Interviewer: What is the target?

Designer: It is the putative mutator protein MutT4 from Eubacteriales, possibly just one domain of it.

Interviewer: The target sequence is MKRIYPTRPIVAASPMVLWSGKVLLVRRRLEPSSGMWSFPGGVIELGETARDTAAREAFEECGIKIKVCELLGNVDSIFHDEKNQVMFHYVILVFRSEYLSGDIHNCDEHEETRWMPLSATGNYKLTRTASLALNWCGAISS

The starting minibinder is DEEEREELEERFLAMLAGLDELLASADPSEAEQAGKFSKVLEDIRSEFRREGKSAEDIRELLRELEELAANMMAFYFQ

Predicted starting complex, target first:
Amino acid sequence: MKRIYPTRPIVAASPMVLWSGKVLLVRRRLEPSSGMWSFPGGVIELGETARDTAAREAFEECGIKIKVCELLGNVDSIFHDEKNQVMFHYVILVFRSEYLSGDIHNCDEHEETRWMPLSATGNYKLTRTASLALNWCGAISS
Amino acid sequence: DEEEREELEERFLAMLAGLDELLASADPSEAEQAGKFSKVLEDIRSEFRREGKSAEDIRELLRELEELAANMMAFYFQ
């Protein structure tokens, strides 16, 4: 799949996984830099529903099973180059989700996976998607 | 061939210009990270300027630039 100068929007799904006043966050390495804290998630594969993607990614990246609940919203990430051509276009669907089972794994490709208290998320560098989605829930749970 | 090489070079230069613009507009609070991206970008730019490159050499440089671009986009926009 071509991520830069794509022929179509790339659609991804992420679970915002809640458990005991905490949210599941990961920090990936984005060479040459460290990534910010984000939800688990990834590109929707052909033949998957967005909910299937959210559940699959939580298991693959973090080792947990989740109940995927309502769609909270989407984030549109679009960047144009100097010739006004679309260089990057992601649509990220975020689902409120509930922890069911499993212990979080240390993933070789992640710097860290953490159950972060919702009260502490403001102390960390969050991706745009994670920051927006946590604000969507701020009227409900923070 | 020469037409393919020219197309690849045009794609490379367009992407490079877009990434330069992104870095120039980066938030000062992210200056350390922007500096890391800028260093890798400059290394790729230097390799592009070397003489005697085949079409395959340019394809490899384009793949490297695309990977950096994807990481920059993930960092800034995801």
């Amino acid at each position: 799949m071509k991520r830069i100068y794509p022929t179509r929007p790339i659609v991804a799904a992420s679970p915002m996984v809640l458990w005991s006043g905490k949210v599941l966050l990961v920090r990936r390495r984005l060479e040459p830099s460290s990534g910010m804290w984000s939800f688990p998630g990834g590109v929707i594969e052909l033949g998957e529903t967005a909910r299937d993607t959210a559940a699959r990614e939580a298991f693959e990246e973090c080792g947990i099973k989740i109940k995927v609940c309502e769609l909270l919203g989407n984030v549109d990430s679009i960047f144009h180059d100097e010739k006004n051509q679309v260089m990057f276009h992601y649509v990220i669907l975020v689902f409120r989700s509930e922890y069911l089972s499993g212990d979080i794994h240390n993933c070789d490709e992640h710097e860290e996976t953490r159950w972060m208290p919702l009260s502490a998320t403001g102390n960390y560098k969050l991706t745009r998607t994670a920051s927006l989605a946590l604000n969507w829930c701020g009227a409900i749970s923070s | 061939d020469e037409e393919e090489r020219e197309e690849l070079e045009e794609r490379f230069l367009a992407m490079l210009a877009g990434l330069d613009e992104l870095l120039a507009s980066a938030d000062p609070s992210e200056a350390e990270q922007a500096g890391k991206f800028s260093k890798v970008l400059e290394d790729i730019r230097s390799e592009f300027r070397r003489e005697g490159k085949s079409a395959e050499d340019i394809r490899e440089l384009l793949r490297e630039l695309e990977e950096l671009a994807a990481n920059m986009m993930a960092f800034y926009f995801q």

Where do they meet?

Designer: The binder's three helices cover strands bearing the target's Phe79, Met87, Phe88 and Tyr90, along with neighbouring loops around Ile4, Pro32 and Glu82. Every structure and binding outcome here is a computer prediction, with nothing measured.

Interviewer: Does the Leu19Phe + Glu21Gln variant gain or lose affinity?

Designer: It loses predicted affinity, so the starting design remains our reference. In the first helix, Phe19 keeps leucine's contact with the target's Met87 and reaches Ile4, while Gln21 removes a negative charge beside the target's Glu82 and hydrogen-bonds to its backbone. However, the binder's Met15 leaves Met87 and its Met73 leaves Phe79. The larger ring may disturb nearby packing, but neither replacement is isolated.

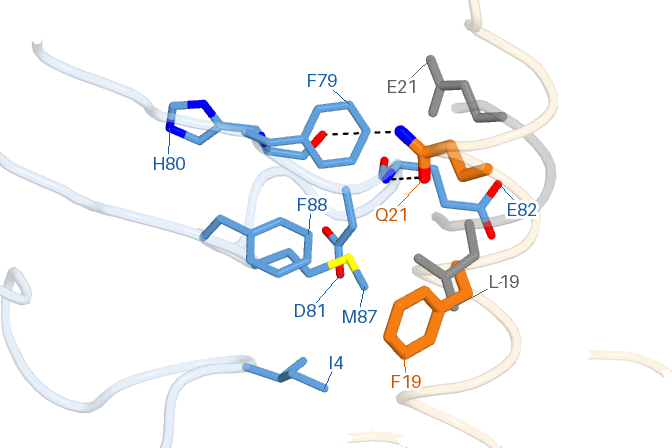
Leu19Phe + Glu21Gln near the target's Ile4, Glu82 and Met87, with old side chains gray, new ones orange and target residues blue. Throughout, dashed lines are the polar contacts of just the one model drawn; the text counts only contacts that most of the models share.

Interviewer: Is binding up, down or flat after Glu66Ser + Asn71His?

Designer: Far down in the prediction. Both sit in the third helix, where Glu66 only grazes the target's Ile4, but Asn71 rests against Leu30 and hydrogen-bonds to the backbone of Glu31. The variant cannot be placed reliably, so I can only suspect that histidine fails to reproduce that bond.

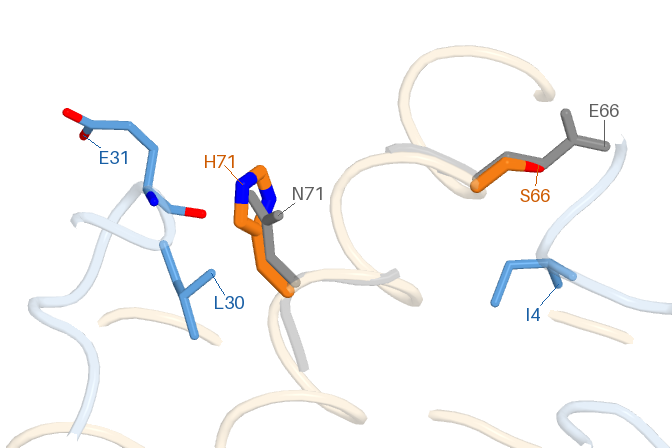
Glu66Ser + Asn71His laid onto the reference pose, by the target's Ile4, Leu30 and Glu31.

Interviewer: Does Ala70Tyr + Tyr76Phe improve or worsen binding?

Designer: It improves predicted binding and becomes the reference. Ala70, in the third helix, hardly reaches the target, whereas tyrosine lies against its Arg3, Phe88 and Tyr90. Position 76 has no consistent contact before or after. Filling space with an aromatic ring is the likelier explanation, though the replacements come together.

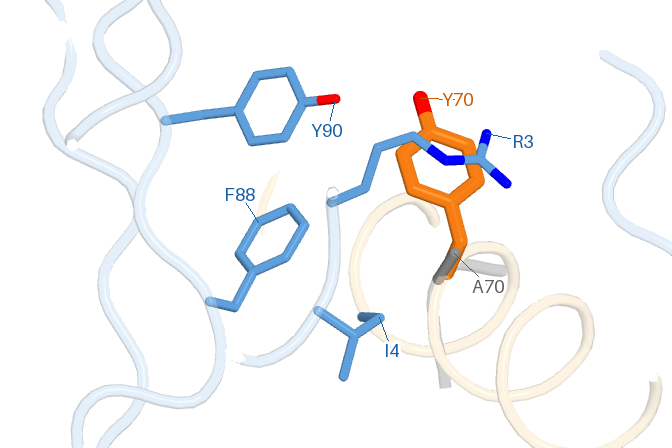
Ala70Tyr among the target's Arg3, Ile4, Phe88 and Tyr90.

Interviewer: Is Gln33Glu an upgrade over that reference?

Designer: Yes, a predicted upgrade, and it carries forward. In the second helix, glutamine hydrogen-bonds to the target's Ser33 and the backbone of Ser34. Glutamate retains only a bond to Ser33, so the contacts don't explain the gain. Its charge may suit a region near the target's Lys125.

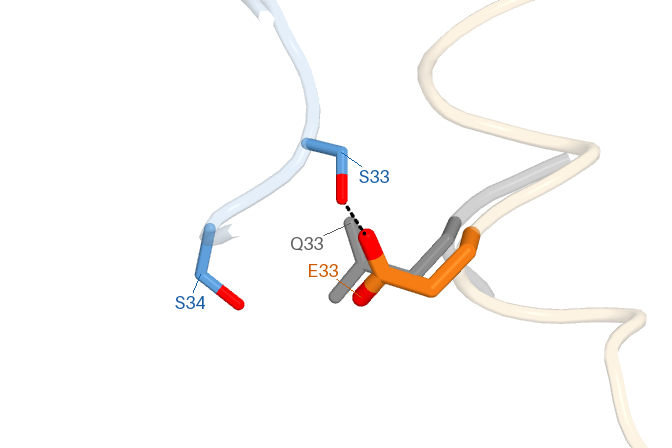
Gln33Glu beside the target's Ser33 and Ser34.

Interviewer: Does Glu21Gln + Phe37Leu damage the interface?

Designer: Yes, binding likely suffers badly. Gln21 keeps the bond to the backbone of the target's Glu82 and adds contact with Phe79. In the second helix, Phe37 covers the target's Pro32 and Ser33, but leucine meets Leu30 instead, and the binder's Asn71 loses its bond to Glu31. The ring may steady this loop, although Gln21 could share the blame.

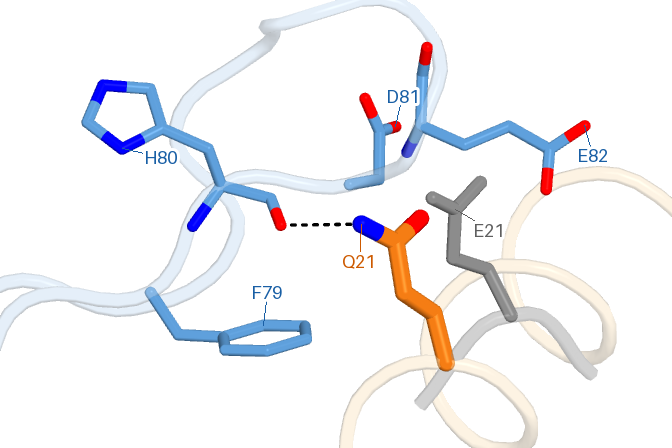
Glu21Gln near the target's Phe79, Asp81 and Glu82.

Interviewer: Is the Asn71Asp variant a stronger binder than the reference?

Designer: No, it is predicted to be much weaker, with no dependable placement. Asparagine's amide can donate a hydrogen bond to the backbone of the target's Glu31. Aspartate is similar in size but cannot donate, and brings negative charge toward a glutamate, which probably explains the loss.

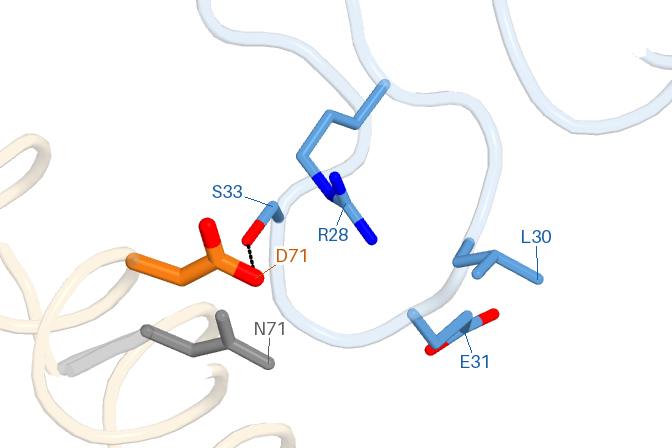
Asn71Asp near the target's Arg28, Leu30, Glu31 and Ser33.

Interviewer: Does Leu19Gln + Glu66Tyr gain or lose affinity?

Designer: It loses a great deal of predicted affinity. In the reference, Leu19 touches the target's Met87, and Glu66 skims Lys2 and Ile4. The variant's position is too uncertain to read contacts from. Polar glutamine may suit that greasy spot poorly, but tyrosine's bulk could also matter.

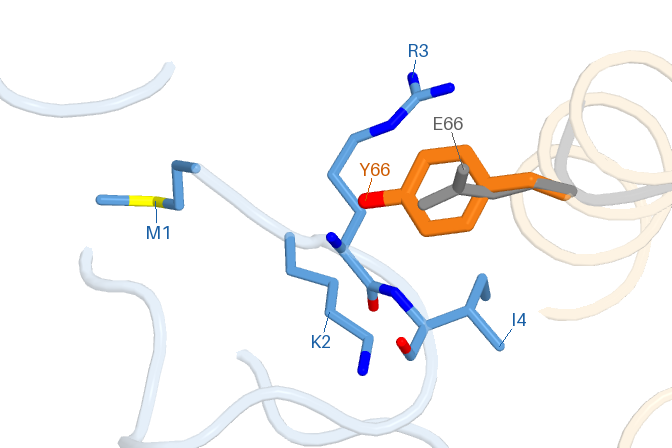
Glu66Tyr laid onto the reference pose, by the target's Met1, Lys2, Arg3 and Ile4.

Interviewer: Up, down or flat after Leu22Gln?

Designer: Predicted binding goes down. This first-helix position touches the target's Phe79 with either side chain, and the binder's Phe77 even gains contact with Phe88. Presumably a polar amide is a poorer partner for Phe79's ring than leucine's hydrocarbon.

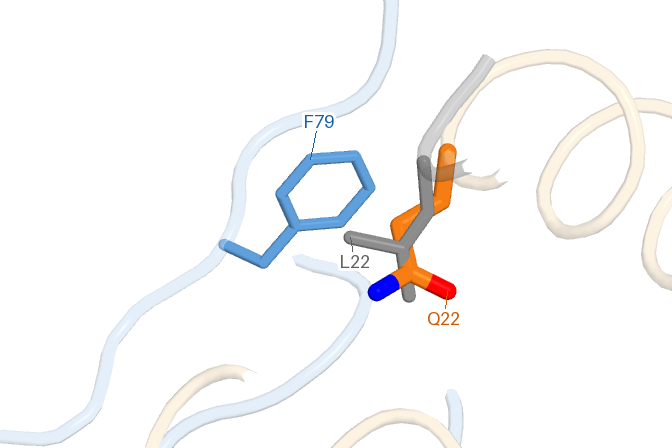
Leu22Gln against the target's Phe79.

Interviewer: Does Glu33Asp + Val40Thr improve or worsen binding?

Designer: Neither; the prediction looks neutral, and the reference stays. Asp33 keeps the hydrogen bond to the target's Ser33 and forms a salt bridge with Lys125. Further along the second helix, threonine largely loses valine's contact with the target's Pro32. The effects may cancel, or both may be small.

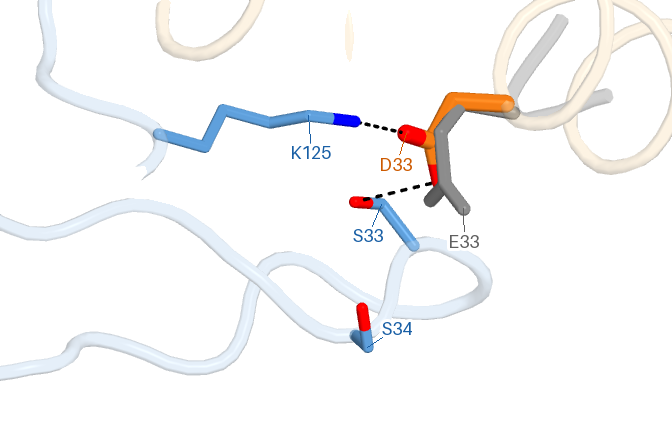
Glu33Asp with the target's Ser33, Ser34 and Lys125.

Interviewer: Is Phe75Thr an upgrade?

Designer: Yes, by prediction, and it becomes the reference. Phe75, in the third helix, touches the target's Ser33, Met36 and Lys125, while threonine meets only Met36. Meanwhile, the binder's Ala14 and Ala17 settle against the target's Glu82–Lys83 loop, and its Glu21 no longer puts like charge close to Glu82. The smaller side chain may let the whole binder seat better.

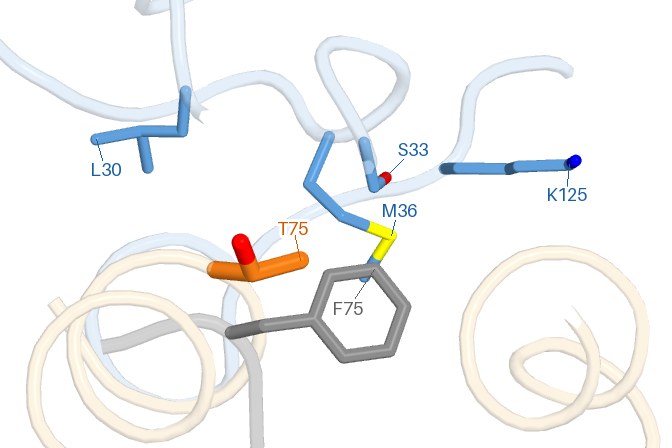
Phe75Thr near the target's Leu30, Ser33, Met36 and Lys125.

Interviewer: Does Asn71Asp + Gln78Val damage the interface?

Designer: Yes, binding likely suffers. Asp71 lacks the bond to the backbone of the target's Glu31. At the binder's tip, valine gives up glutamine's contacts with the target's Arg28 and Tyr90, gains Phe88, and keeps Ile92 and a backbone bond to Thr127. Aspartate is the main suspect, given its earlier result alone.

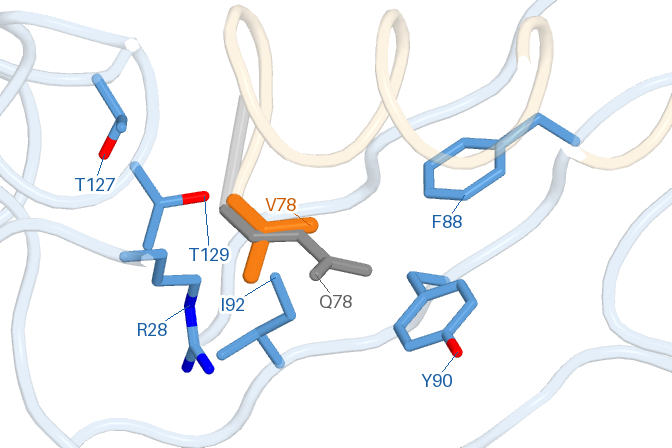
Gln78Val among the target's Arg28, Phe88, Tyr90, Ile92 and Thr127.

Interviewer: Is the Phe37Tyr variant stronger than the reference?

Designer: No, far weaker in the prediction. The ring still covers the target's Pro32 and Ser33, and tyrosine adds a hydrogen bond to the backbone of Leu30. But the binder's Ala14 and Ala17 lose the Glu82–Lys83 loop, and its Glu21 again brings like charge near Glu82. Accommodating the hydroxyl may shift the binder at a cost the new bond cannot repay.

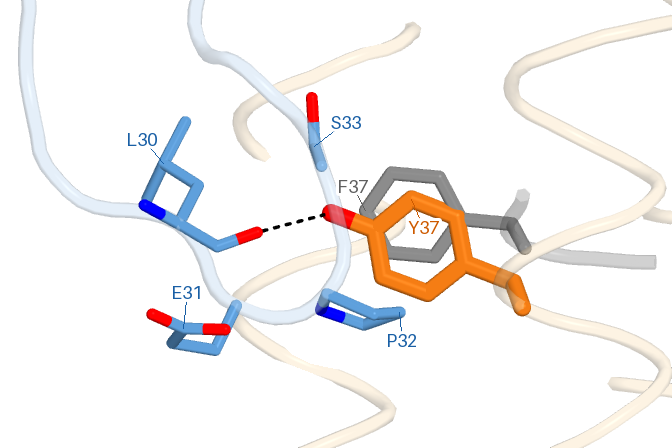
Phe37Tyr beside the target's Leu30, Glu31, Pro32 and Ser33.

Interviewer: Does Ala74Met + Gln78Val gain or lose affinity?

Designer: It gains predicted affinity, and both replacements enter the reference. Ala74 scarcely reaches the target from the third helix, whereas methionine extends to its Leu30 and Tyr90. Val78 again trades the target's Arg28 and Tyr90 for Phe88, staying against Ile92. Together they plausibly fill a hydrophobic patch, though neither is tested alone.

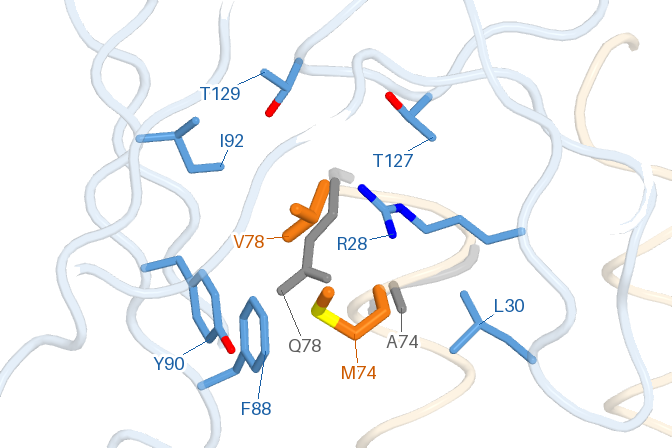
Ala74Met + Gln78Val by the target's Leu30, Phe88, Tyr90 and Ile92.

Interviewer: Up, down or flat after Gly18Val?

Designer: Flat, as modelled, so it is not kept. Glycine offers little contact here in the first helix, while valine reaches the target's Asp81 and Met87. However, the binder's Leu19 loses Met87 and its Glu30 loses a salt bridge with Arg128, perhaps offsetting that gain.

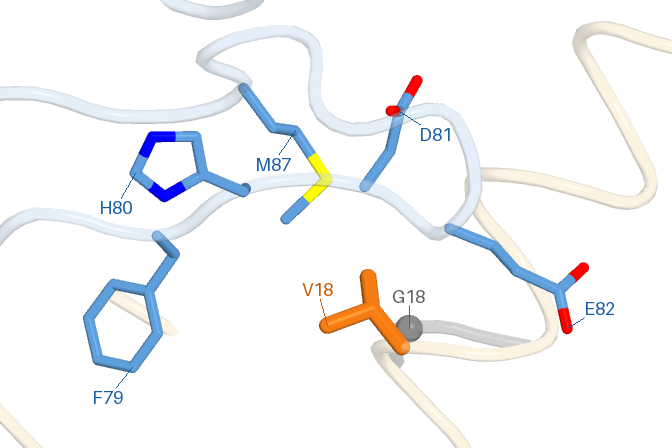
Gly18Val near the target's Phe79, Asp81, Glu82 and Met87.

Interviewer: Does Ala17Val + Glu66Leu improve or worsen binding?

Designer: Neither; predicted binding is about level, and the reference stands. Val17 touches the target's Glu82 as alanine does, and Leu66 adds Tyr5 to glutamate's contact with Ile4. The binder's Asn71 and Met74 slip off Leu30, so contact seems redistributed rather than improved.

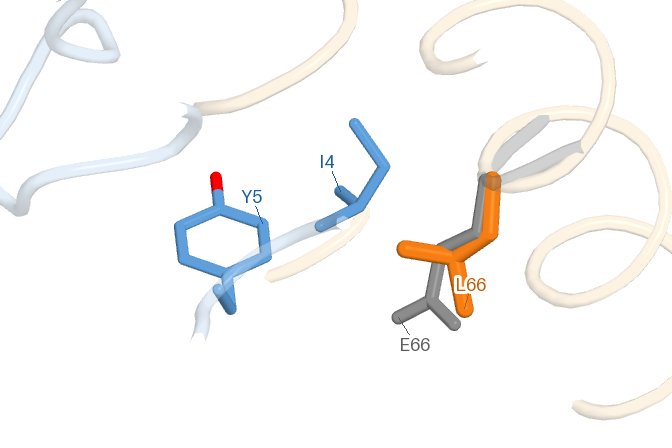
Glu66Leu beside the target's Ile4 and Tyr5.

Interviewer: Is Ala14Thr an upgrade?

Designer: No, it is a sideways move in the prediction and is not kept. Threonine retains contact with the target's Lys83 and adds Asp81, but alanine's backbone hydrogen bond with Glu82 disappears. That looks like an even trade.

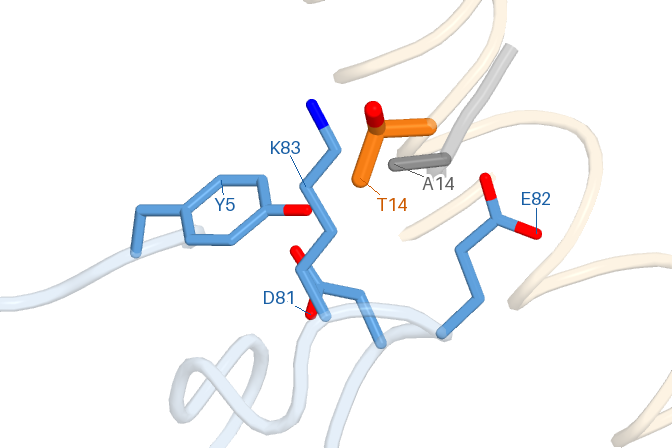
Ala14Thr near the target's Tyr5, Asp81, Glu82 and Lys83.

Interviewer: Which design comes out best overall?

Designer: The one carrying Gln33Glu + Ala70Tyr + Ala74Met + Phe75Thr + Tyr76Phe + Gln78Val. It is predicted to bind far better than the start, with a confidently modelled interface. Its sequence is DEEEREELEERFLAMLAGLDELLASADPSEAEEAGKFSKVLEDIRSEFRREGKSAEDIRELLRELEELAYNMMMTFFV

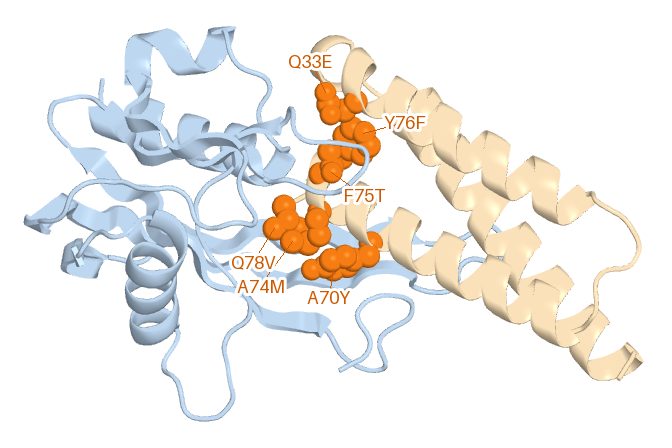
The final complex, with the target pale blue, the binder pale orange and side chains that differ from the start as orange spheres.

Interviewer: What does this target want from a binder?

Designer: The predictions favor hydrophobic coverage of its strands and adjoining loops. On the binder, that means leucines at 19 and 22, Met73 and Phe77 against the target's Met87, Phe79 and Phe88. It also means Tyr70 by the target's Arg3 and Ile4, and Met74 with Val78 over Leu30, Tyr90 and Ile92, though these arrive in paired replacements.

Around the target's Pro32 loop, they favor Asn71 as a hydrogen-bond donor, phenylalanine at 37, an acidic side chain at 33 near the target's Ser33 and Lys125, and a small threonine at 75. Backbone bonds from the binder's last residues to the target's Thr127 through Thr129 complete the interface.

They argue against aspartate at 71, tyrosine at 37 and glutamine at 22, and less certainly against changing Leu19. Extra bulk at 14, 17 or 18 brings no predicted benefit in these variants, so a new contact is best judged alongside what it displaces.